Fitting an antibody to pseudoazurin

Pseudoazurin is a small copper protein that carries electrons in bacteria. Our target comes from Hyphomicrobiales, and its sequence may cover just one domain. The binding site is a stretch of loops and short helices, with a nonpolar patch accompanied by several lysines.

The target sequence: MLNKGAAGAMVFEPSFTKIAPGDTITFVPTDKSHNVEAFKGLIPEGATQFKSKPNEQVQIKFDAPGAYVIKCTPHVAMGMVALVQVGDAPANLEAIKTAELPNMVRKRLDADIAKITQ

The starting antibody Fv: VH: QVQLVQSGAEVKKPGASVKVSCKGSGYTFTDHDIHWVRQAPGQRLEWIGEIDPGIGLPKYNQKFKGRVTLTVDISASTAYMELSSLRSEDTAVYYCARFHNEGEQPLGLDIWGQGTLVTVSS VL: DVVMTQSPLSLPVTPGEPASISCRSSQSLLYDDLYDFLNWYLQKPGQSPQLLIYGASKRFSGVPDRFSGSGSGTDFTLKISRVEAEDVGVYYCMQDLLSPYTFGQGTKVEIK

A model of the two together, with the target as the first chain:
Amino acid sequence: MLNKGAAGAMVFEPSFTKIAPGDTITFVPTDKSHNVEAFKGLIPEGATQFKSKPNEQVQIKFDAPGAYVIKCTPHVAMGMVALVQVGDAPANLEAIKTAELPNMVRKRLDADIAKITQ
Amino acid sequence: QVQLVQSGAEVKKPGASVKVSCKGSGYTFTDHDIHWVRQAPGQRLEWIGEIDPGIGLPKYNQKFKGRVTLTVDISASTAYMELSSLRSEDTAVYYCARFHNEGEQPLGLDIWGQGTLVTVSS
Amino acid sequence: DVVMTQSPLSLPVTPGEPASISCRSSQSLLYDDLYDFLNWYLQKPGQSPQLLIYGASKRFSGVPDRFSGSGSGTDFTLKISRVEAEDVGVYYCMQDLLSPYTFGQGTKVEIK
């Protein structure tokens, strides 16, 4: 979680990650004032909601297969989002592609969606 | 001093194309998106589209998609807007503007070019 | 597209007196209860637009403190506490939440 990265200000790096169901991701607050929150409505059915405290390093286990949109709560207006693909052919991908989102979020999320494998 | 300087006024016939340049100085050109906005006489401001100069990725107002092309030349710190198949209703002042992409919240279009009058007449 | 509606469209003022401009959006510009994607611009006669207010209420650098923005969601107001001669021009609200970005009709402020 960065104040500035290759894609601009307020970014996750990497912004896209593919894992298997049951794998864990560690979210590291490289810079201050960031957290991770599951983007409500843009995670798979049956997935557990989560929201970390600012500056907290957390490990999140991803059991439910599908696509997870992750946001930094205070910086979502800057488009600070990440995409986690859990397993193959995420069933909820179309909902994520068509969601009405702030333009900055939509742009960064669409770049990550292009990396999804079916 | 941060500024955007645009190319000069153009007079075109219907069906022609126009290409307007926008040169940025006083800041790191690739750090901020360039947006294009026009204003026809007596009309409100109208957003045309934007381009990320770091990756050259444009996004267009659907109203103009198919007629507008946004590009950048990073080595020249210059953005370009090309509008094709010109009509008389495309007569307007065309602005480029920088979208402020740094800090914790968006600031919007903080620096504007001086405007380029494009007149389309038969 | 998000429709932005300003009122009044013409605002003659006496120097030293306050002015108030309303902007209404066809849908909420408040995202996640955190940020209103609403900006105010001034276009002085013969000039390009200049940014006054971003995030509905935040004054851009160098903008005098007589300018203030308020409101949230769908209803927004720009106030000038004491109008000066240099404040004449057309004021626009703009939303930058959803593509395409859209502007209000403009409010022409002029000295009466």
């Amino acid at each position: 979680m960065l104040n500035k990265g290759a894609a601009g200000a307020m970014v996750f790096e990497p912004s896209f990650t593919k894992i298997a169901p049951g794998d864990t991701i560690t979210f590291v607050p490289t810079d201050k004032s960031h957290n991770v929150e599951a983007f409500k409505g843009l995670i798979p059915e049956g997935a557990t909601q989560f929201k970390s405290k600012p500056n907290e390093q957390v490990q999140i286990k991803f059991d439910a297969p599908g696509a997870y949109v992750i946001k930094c709560t205070p910086h979502v207006a800057m488009g600070m989002v990440a995409l986690v693909q859990v397993g193959d052919a995420p069933a909820n991908l179309e909902a994520i592609k068509t969601a009405e989102l702030p333009n900055m979020v939509r742009k960064r999320l669409d770049a990550d969606i292009a990396k999804i494998t079916q | 001093q941060v500024q955007l300087v645009q190319s000069g006024a153009e007079v075109k016939k219907p069906g022609a194309s126009v290409k307007v340049s926008c040169k940025g100085s006083g800041y790191t050109f690739t750090d901020h998106d360039i947006h294009w906005v026009r204003q026809a006489p007596g009309q409100r401001l109208e957003w045309i589209g934007e381009i990320d100069p770091g990756i050259g990725l444009p996004k267009y107002n659907q109203k103009f998609k198919g007629r507008v092309t946004l590009t950048v030349d990073i080595s020249a710190s210059t953005a370009y807007m090309e509008l094709s198949s010109l009509r008389s209703e495309d007569t307007a002042v065309y602005y480029c503007a920088r979208f402020h992409n740094e800090g914790e919240q968006p600031l919007g279009l903080d620096i504007w070019g001086q405007g380029t009058l494009v007149t389309v007449s038969s | 597209d998000v429709v932005m509606t300003q009122s009044p469209l013409s605002l003659p003022v006496t120097p030293g007196e306050p002015a108030s401009i309303s902007c209404r959006s066809s849908q909420s510009l408040l995202y996640d209860d955190l940020y209103d994607f609403l900006n105010w611009y001034l276009q002085k006669p013969g000039q390009s637009p200049q940014l006054l207010i971003y995030g509905a209420s935040k004054r851009f650098s160098g903008v005098p403190d007589r300018f203030s923005g308020s409101g949230s969601g769908t209803d927004f107001t720009l106030k000038i506490s004491r109008v000066e001669a240099e404040d004449v021009g057309v004021y626009y609200c703009m939303q930058d939440l959803l593509s395409p970005y859209t502007f209000g009709q403009g409010t022409k402020v002029e000295i009466k």

Residues are numbered sequentially along each chain, not by an antibody convention. All structures here are computed rather than measured, as is every verdict on whether a change strengthens binding, weakens it or leaves it alone.

At the start, acidic heavy-chain residues form salt bridges with target K4 and K107, while the third heavy-chain loop, CDR-H3, lies against target M10, H75, A77 and M78. The light chain covers target V76, A77 and P102, and both chains hydrogen bond to target N103. Each mutant is built from and compared with the template, meaning the best design so far.

The first mutant combines heavy-chain E102->L with light-chain Y101->V and ranks about the same. Leucine cannot keep the salt bridge to target K4, and valine only grazes target N103, where tyrosine made a hydrogen bond. Heavy-chain E50 and K59 also lose their bonds to N103, while heavy-chain D52 takes over from E50 at target K107. The contacts do not make clear why these losses cost so little.

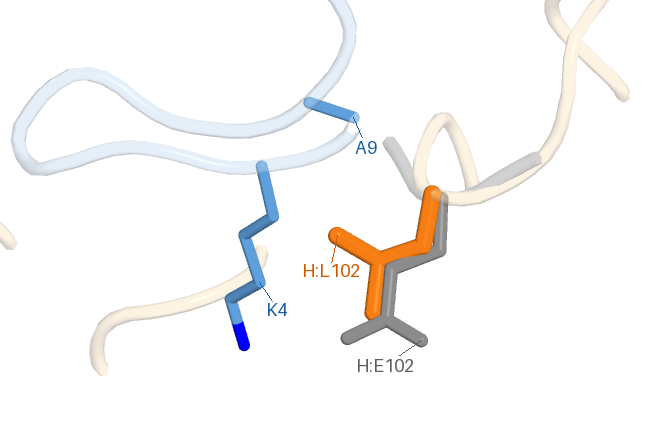
Heavy-chain E102->L near target K4 and A9, with the old side chain in gray, the new one in orange and target residues in blue. In every panel, a dashed line is a polar contact in that particular model; the text counts only contacts that most of the models share.

Heavy-chain D31->E with heavy-chain G103->N leaves the ranking essentially unchanged. The longer acid keeps the salt bridge to target K4, though heavy-chain E102 loses its own. Glycine had skimmed target A9, M10 and M78, and the asparagine finds no lasting partner.

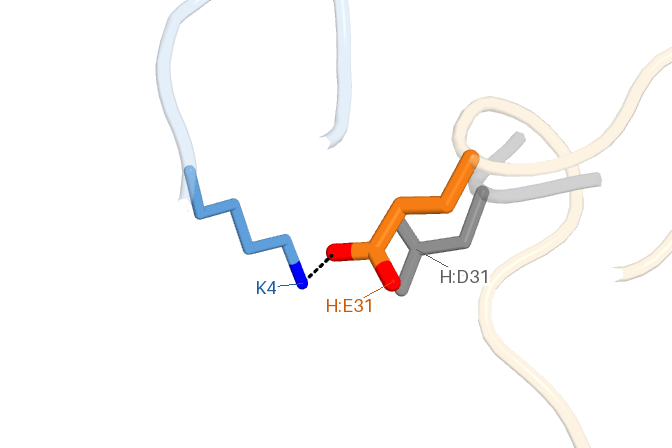
Heavy-chain D31->E beside target K4.

Heavy-chain E50->D with light-chain L98->S gives a poorer predicted binder. In the template, E50 reaches target N103 and K107, and L98 rests on target E100. Shorter side chains may fall short of these partners, but the mutant cannot be placed reliably on the target, so that is conjecture.

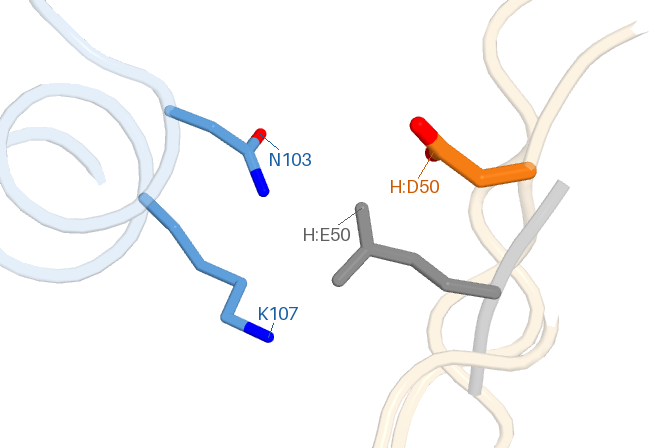
Heavy-chain E50->D with target N103 and K107.

Heavy-chain G54->L with light-chain Y31->F ranks better and becomes the template. Heavy-chain position 54 has no stable contact before or after. Light-chain Y31 lay against target V76 and P102, and phenylalanine keeps both while adding F39, L101 and V105. Shedding the hydroxyl probably lets the ring settle among nonpolar side chains without burying a polar group, although an indirect contribution from the leucine cannot be excluded.

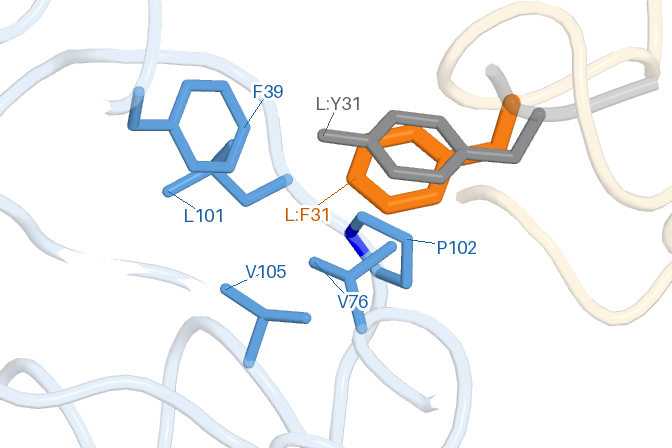
Light-chain Y31->F among target F39, V76, L101, P102 and V105.

Three heavy-chain replacements, D52->G, N101->T and G103->N, bring a predicted loss. Threonine sits more closely against target M78 and M104 than its predecessor, while position 103 loses its faint contacts. Glycine removes the salt bridge from D52 to target K107, and heavy-chain E102 lets go of target K4. The lost charge pairs may outweigh the packing, even though heavy-chain E50 returns to K107.

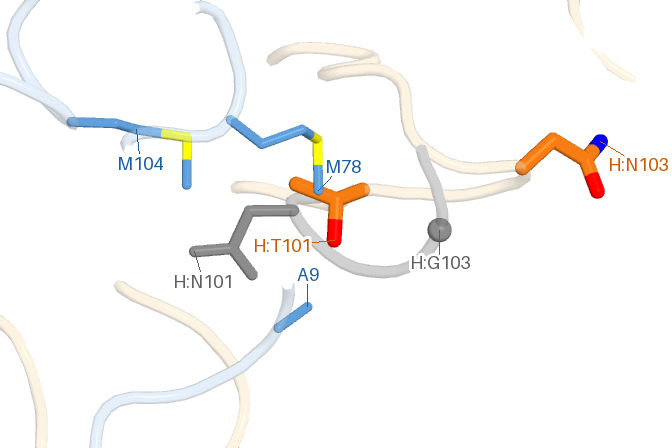
Heavy-chain N101->T and G103->N with target A9, M78 and M104.

The mutant carrying heavy-chain E104->R and light-chain F37->I ranks far worse. The glutamate had lain against target M10 and H75, and the phenylalanine against target A77 and P102. No trustworthy arrangement of the new complex emerges. A positive charge may suit this lysine-bearing site poorly, or isoleucine may fail to cover the surface that the ring did.

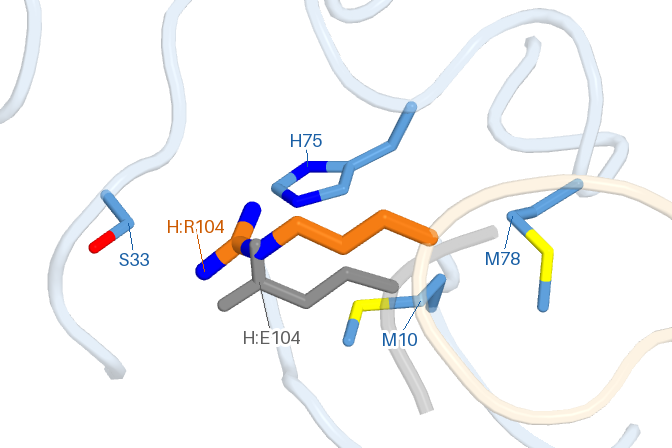
Heavy-chain E104->R with target M10, S33, H75 and M78.

Heavy-chain G103->L, Q105->I and P106->I together make a poorer predicted binder. The leucine reaches target N3 and K4, and I105 meets target M78. However, the hydrogen bond from Q105 to the target P74 backbone disappears, I106 gives up proline's hold on target A77 and M78, and heavy-chain E102 and E104 lose their partners. The loop probably changes shape, which extra hydrophobicity does not repay.

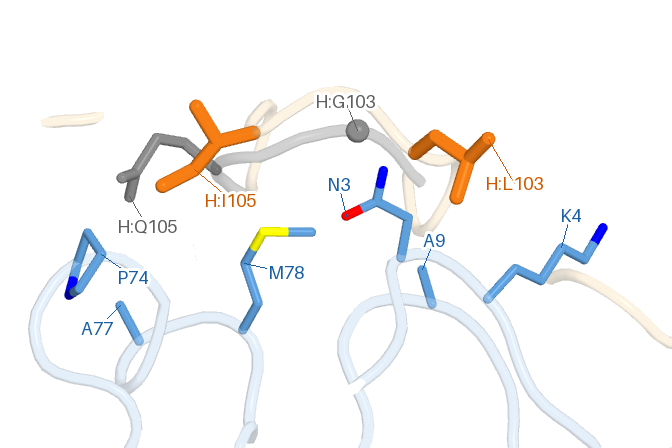
Heavy-chain G103->L and Q105->I with target N3, K4, A9, P74, A77 and M78.

Light-chain Y35->W and L97->F produce a predicted gain, and both join the template. Tryptophan stays on target A77, as tyrosine did. Phenylalanine extends leucine's contact with target P102 to L101, and its backbone hydrogen bonds to that of target N103. Larger aromatic surfaces plausibly cover the nonpolar patch more fully, though the two replacements cannot be credited separately.

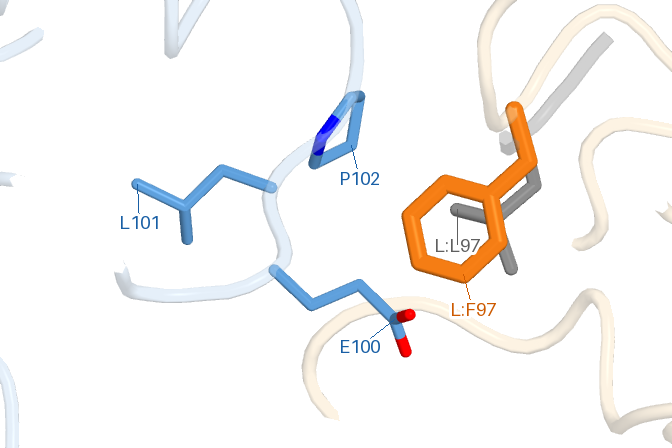
Light-chain L97->F beside target E100, L101 and P102.

With heavy-chain L57->T, heavy-chain G103->E and light-chain Y101->F, the design ranks better, so all three are carried forward. Position 57 stays clear of the target, and the glutamate only brushes target M10 and M78. Phenylalanine still leans on target N103, without tyrosine's hydrogen bond. The benefit may be indirect: heavy-chain F99 now meets target M104, and heavy-chain N101 nestles against target M78 and hydrogen bonds to its backbone.

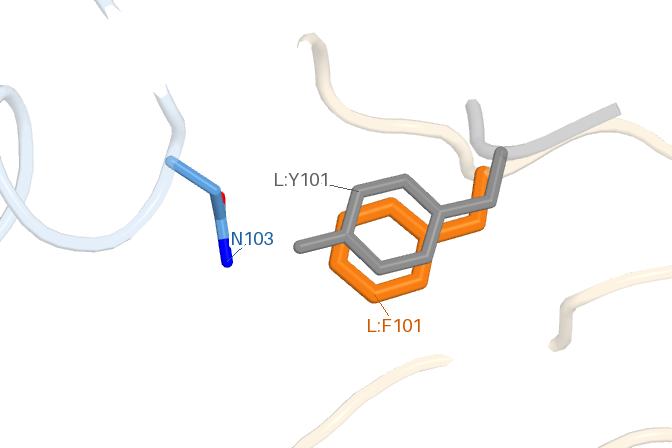
Light-chain Y101->F beside target N103.

Heavy-chain E102->N with light-chain S99->A makes no appreciable difference, and the template stays. Alanine touches target N103 as lightly as serine did. The salt bridge from E102 to target K4 is gone and again seems dispensable, perhaps because heavy-chain D31 still pairs with that lysine.

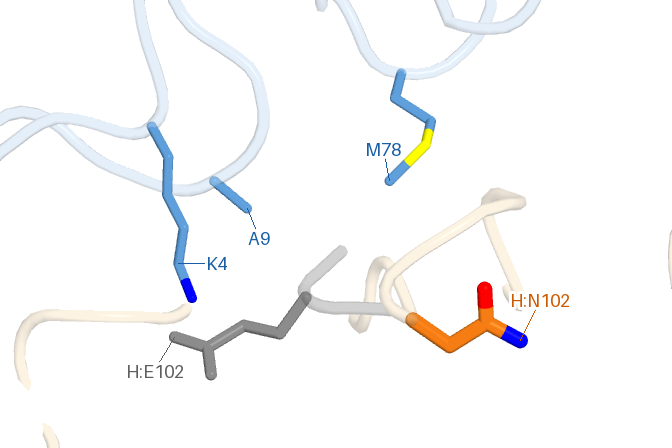
Heavy-chain E102->N with target K4, A9 and M78.

A mutant with heavy-chain I55->V, heavy-chain E102->N and light-chain D32->L ranks level with the template. Position 55 remains out of contact, and asparagine again forfeits the bridge to target K4. Light-chain D32 had paired with target K71 and rested on V76, whereas leucine lies against target F39. A nonpolar contact may be making up for a charged one.

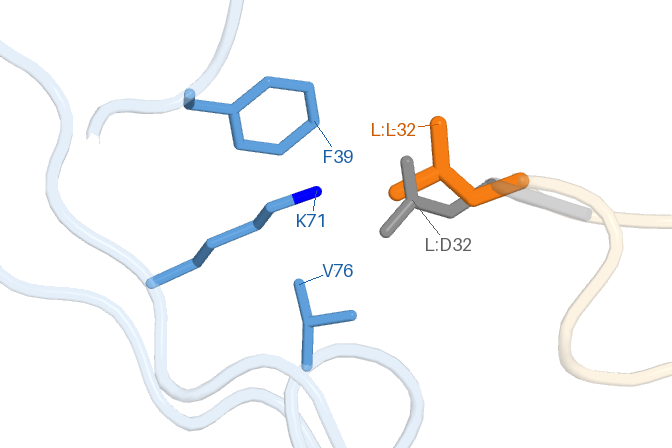
Light-chain D32->L with target F39, K71 and V76.

Heavy-chain N101->L and E104->T rank worse. Leucine keeps touching target M78 but loses M104, and its side chain cannot hydrogen bond to the M78 backbone. Threonine trades glutamate's hydrogen bond to target H75 for simple packing. Either lost bond could matter.

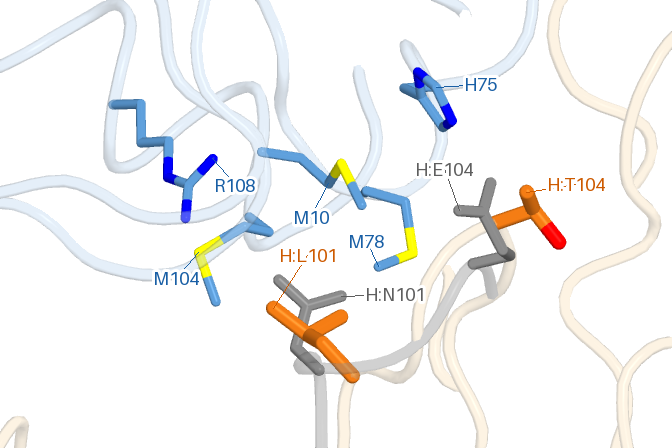
Heavy-chain N101->L and E104->T with target M10, H75, M78, M104 and R108.

Light-chain Q27->R with F37->W results in a predicted loss. Arginine turns a hydrogen bond with target E100 into a salt bridge, and tryptophan keeps the contacts with target A77 and P102. Elsewhere, though, heavy-chain N101 comes away from target M78, and heavy-chain E104 loses its bond to target H75. The bulkier ring may be nudging CDR-H3 out of place.

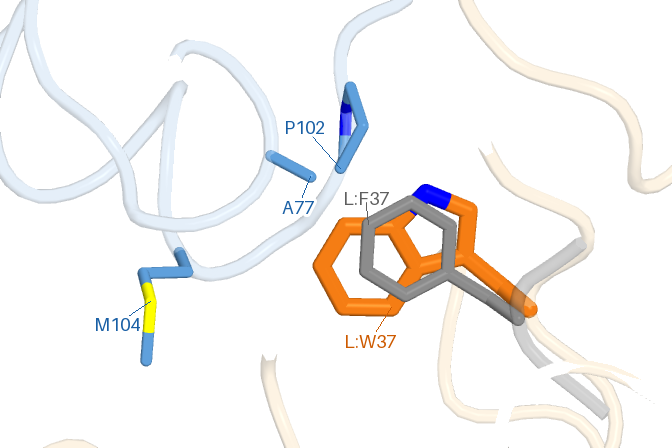
Light-chain F37->W with target A77, P102 and M104.

Pairing heavy-chain E104->T with light-chain L34->K leaves predicted binding about where it was. Threonine again rests on target H75 without a hydrogen bond, and lysine gives up leucine's faint contacts around target T73. This points to N101->L as the likelier cause of the loss when it accompanied E104->T. Yet heavy-chain N101 loses its bond to the target M78 backbone here too, so that bond alone cannot explain the difference.

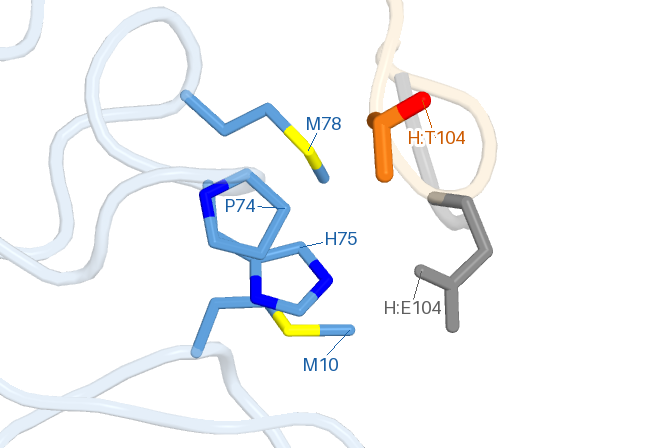
Heavy-chain E104->T with target M10, P74, H75 and M78.

Light-chain D96->P and S99->K cause a large predicted loss. Both original residues only skimmed target N103. Proline loses that contact, while lysine presses against N103 and hydrogen bonds to it, and heavy-chain E50 and K59 lose their bonds there. The lysine may displace those partners, or proline may distort the light-chain loop.

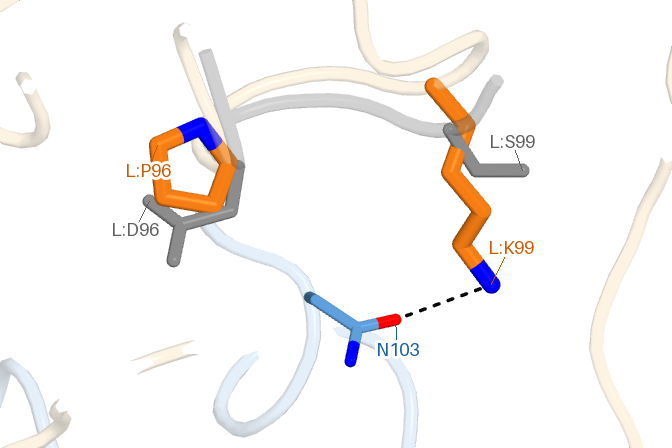
Light-chain S99->K and D96->P near target N103.

Heavy-chain H32->Y, heavy-chain I55->V and light-chain D36->E yield neither a clear gain nor a clear loss. None of these positions holds a lasting contact with the target before or after, which fits the result.

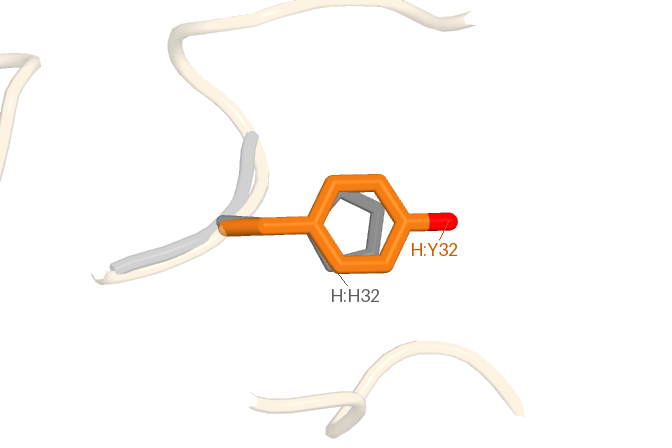
Heavy-chain H32->Y, with no target residue near enough to draw.

Light-chain F31->Y with S99->G is a far poorer predicted binder. Tyrosine keeps target V76 and P102 but gives up F39, A77 and L101, and light-chain F97 also loses L101. Glycine, like serine, hardly meets target N103. Added loop flexibility could contribute, but the mirror image of the earlier Y31->F result suggests that the hydroxyl is unwelcome in this patch.

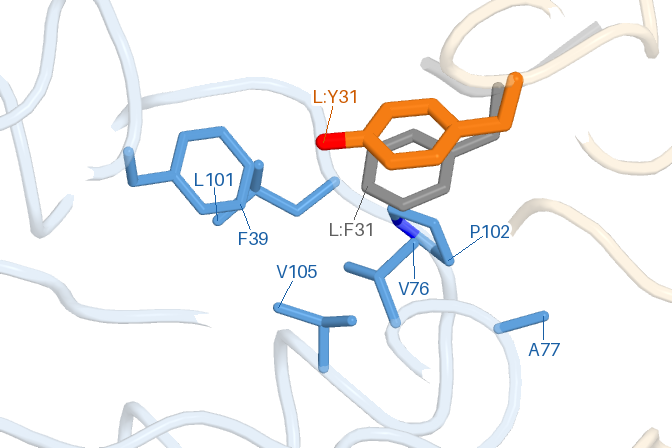
Light-chain F31->Y among target F39, V76, A77, L101, P102 and V105.

The best design overall carries heavy-chain G54->L, L57->T and G103->E, with light-chain Y31->F, Y35->W, L97->F and Y101->F. It ranks far better than the start, and its interface is predicted with moderate confidence. Whether it really binds is unknown.

Its sequence: VH: QVQLVQSGAEVKKPGASVKVSCKGSGYTFTDHDIHWVRQAPGQRLEWIGEIDPLIGTPKYNQKFKGRVTLTVDISASTAYMELSSLRSEDTAVYYCARFHNEEEQPLGLDIWGQGTLVTVSS VL: DVVMTQSPLSLPVTPGEPASISCRSSQSLLFDDLWDFLNWYLQKPGQSPQLLIYGASKRFSGVPDRFSGSGSGTDFTLKISRVEAEDVGVYYCMQDFLSPFTFGQGTKVEIK

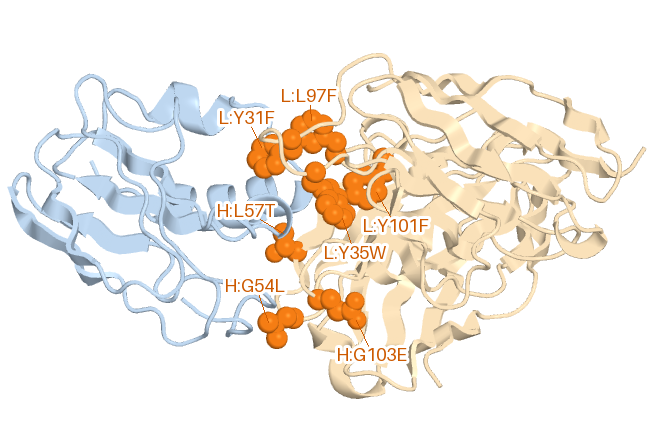
The whole final complex, with the target in pale blue, the antibody in pale orange and side chains that differ from the start as orange spheres.

Above all, the predictions favor aromatic cover for the target patch of F39, V76, A77, L101 and P102. Light-chain F31 spans it, supported by light-chain W35, F37 and F97. Phenylalanine looks preferable to tyrosine at light-chain 31, and to isoleucine or tryptophan at light-chain 37, although each comparison involves another replacement too.

Around that patch, they favor keeping acids opposite the lysines: heavy-chain D31 for target K4, and heavy-chain D33 and D52 for target K107. Target N103 is served by hydrogen bonds from heavy-chain E50 and K59 and the light-chain F97 backbone, with the ring of light-chain F101 alongside. In CDR-H3, the preferred design keeps a small polar N101 against target M78 and M104, and a rigid P106 against target A77. The charges on heavy-chain E102 and E104 and light-chain D32 appear replaceable.

The predictions argue for caution with a shorter acid at heavy-chain 50, arginine at heavy-chain 104, a broadly hydrophobic rewrite of CDR-H3, and light-chain proline 96 combined with lysine 99. A new contact is seldom a predicted gain on this target if it unseats the ones around it.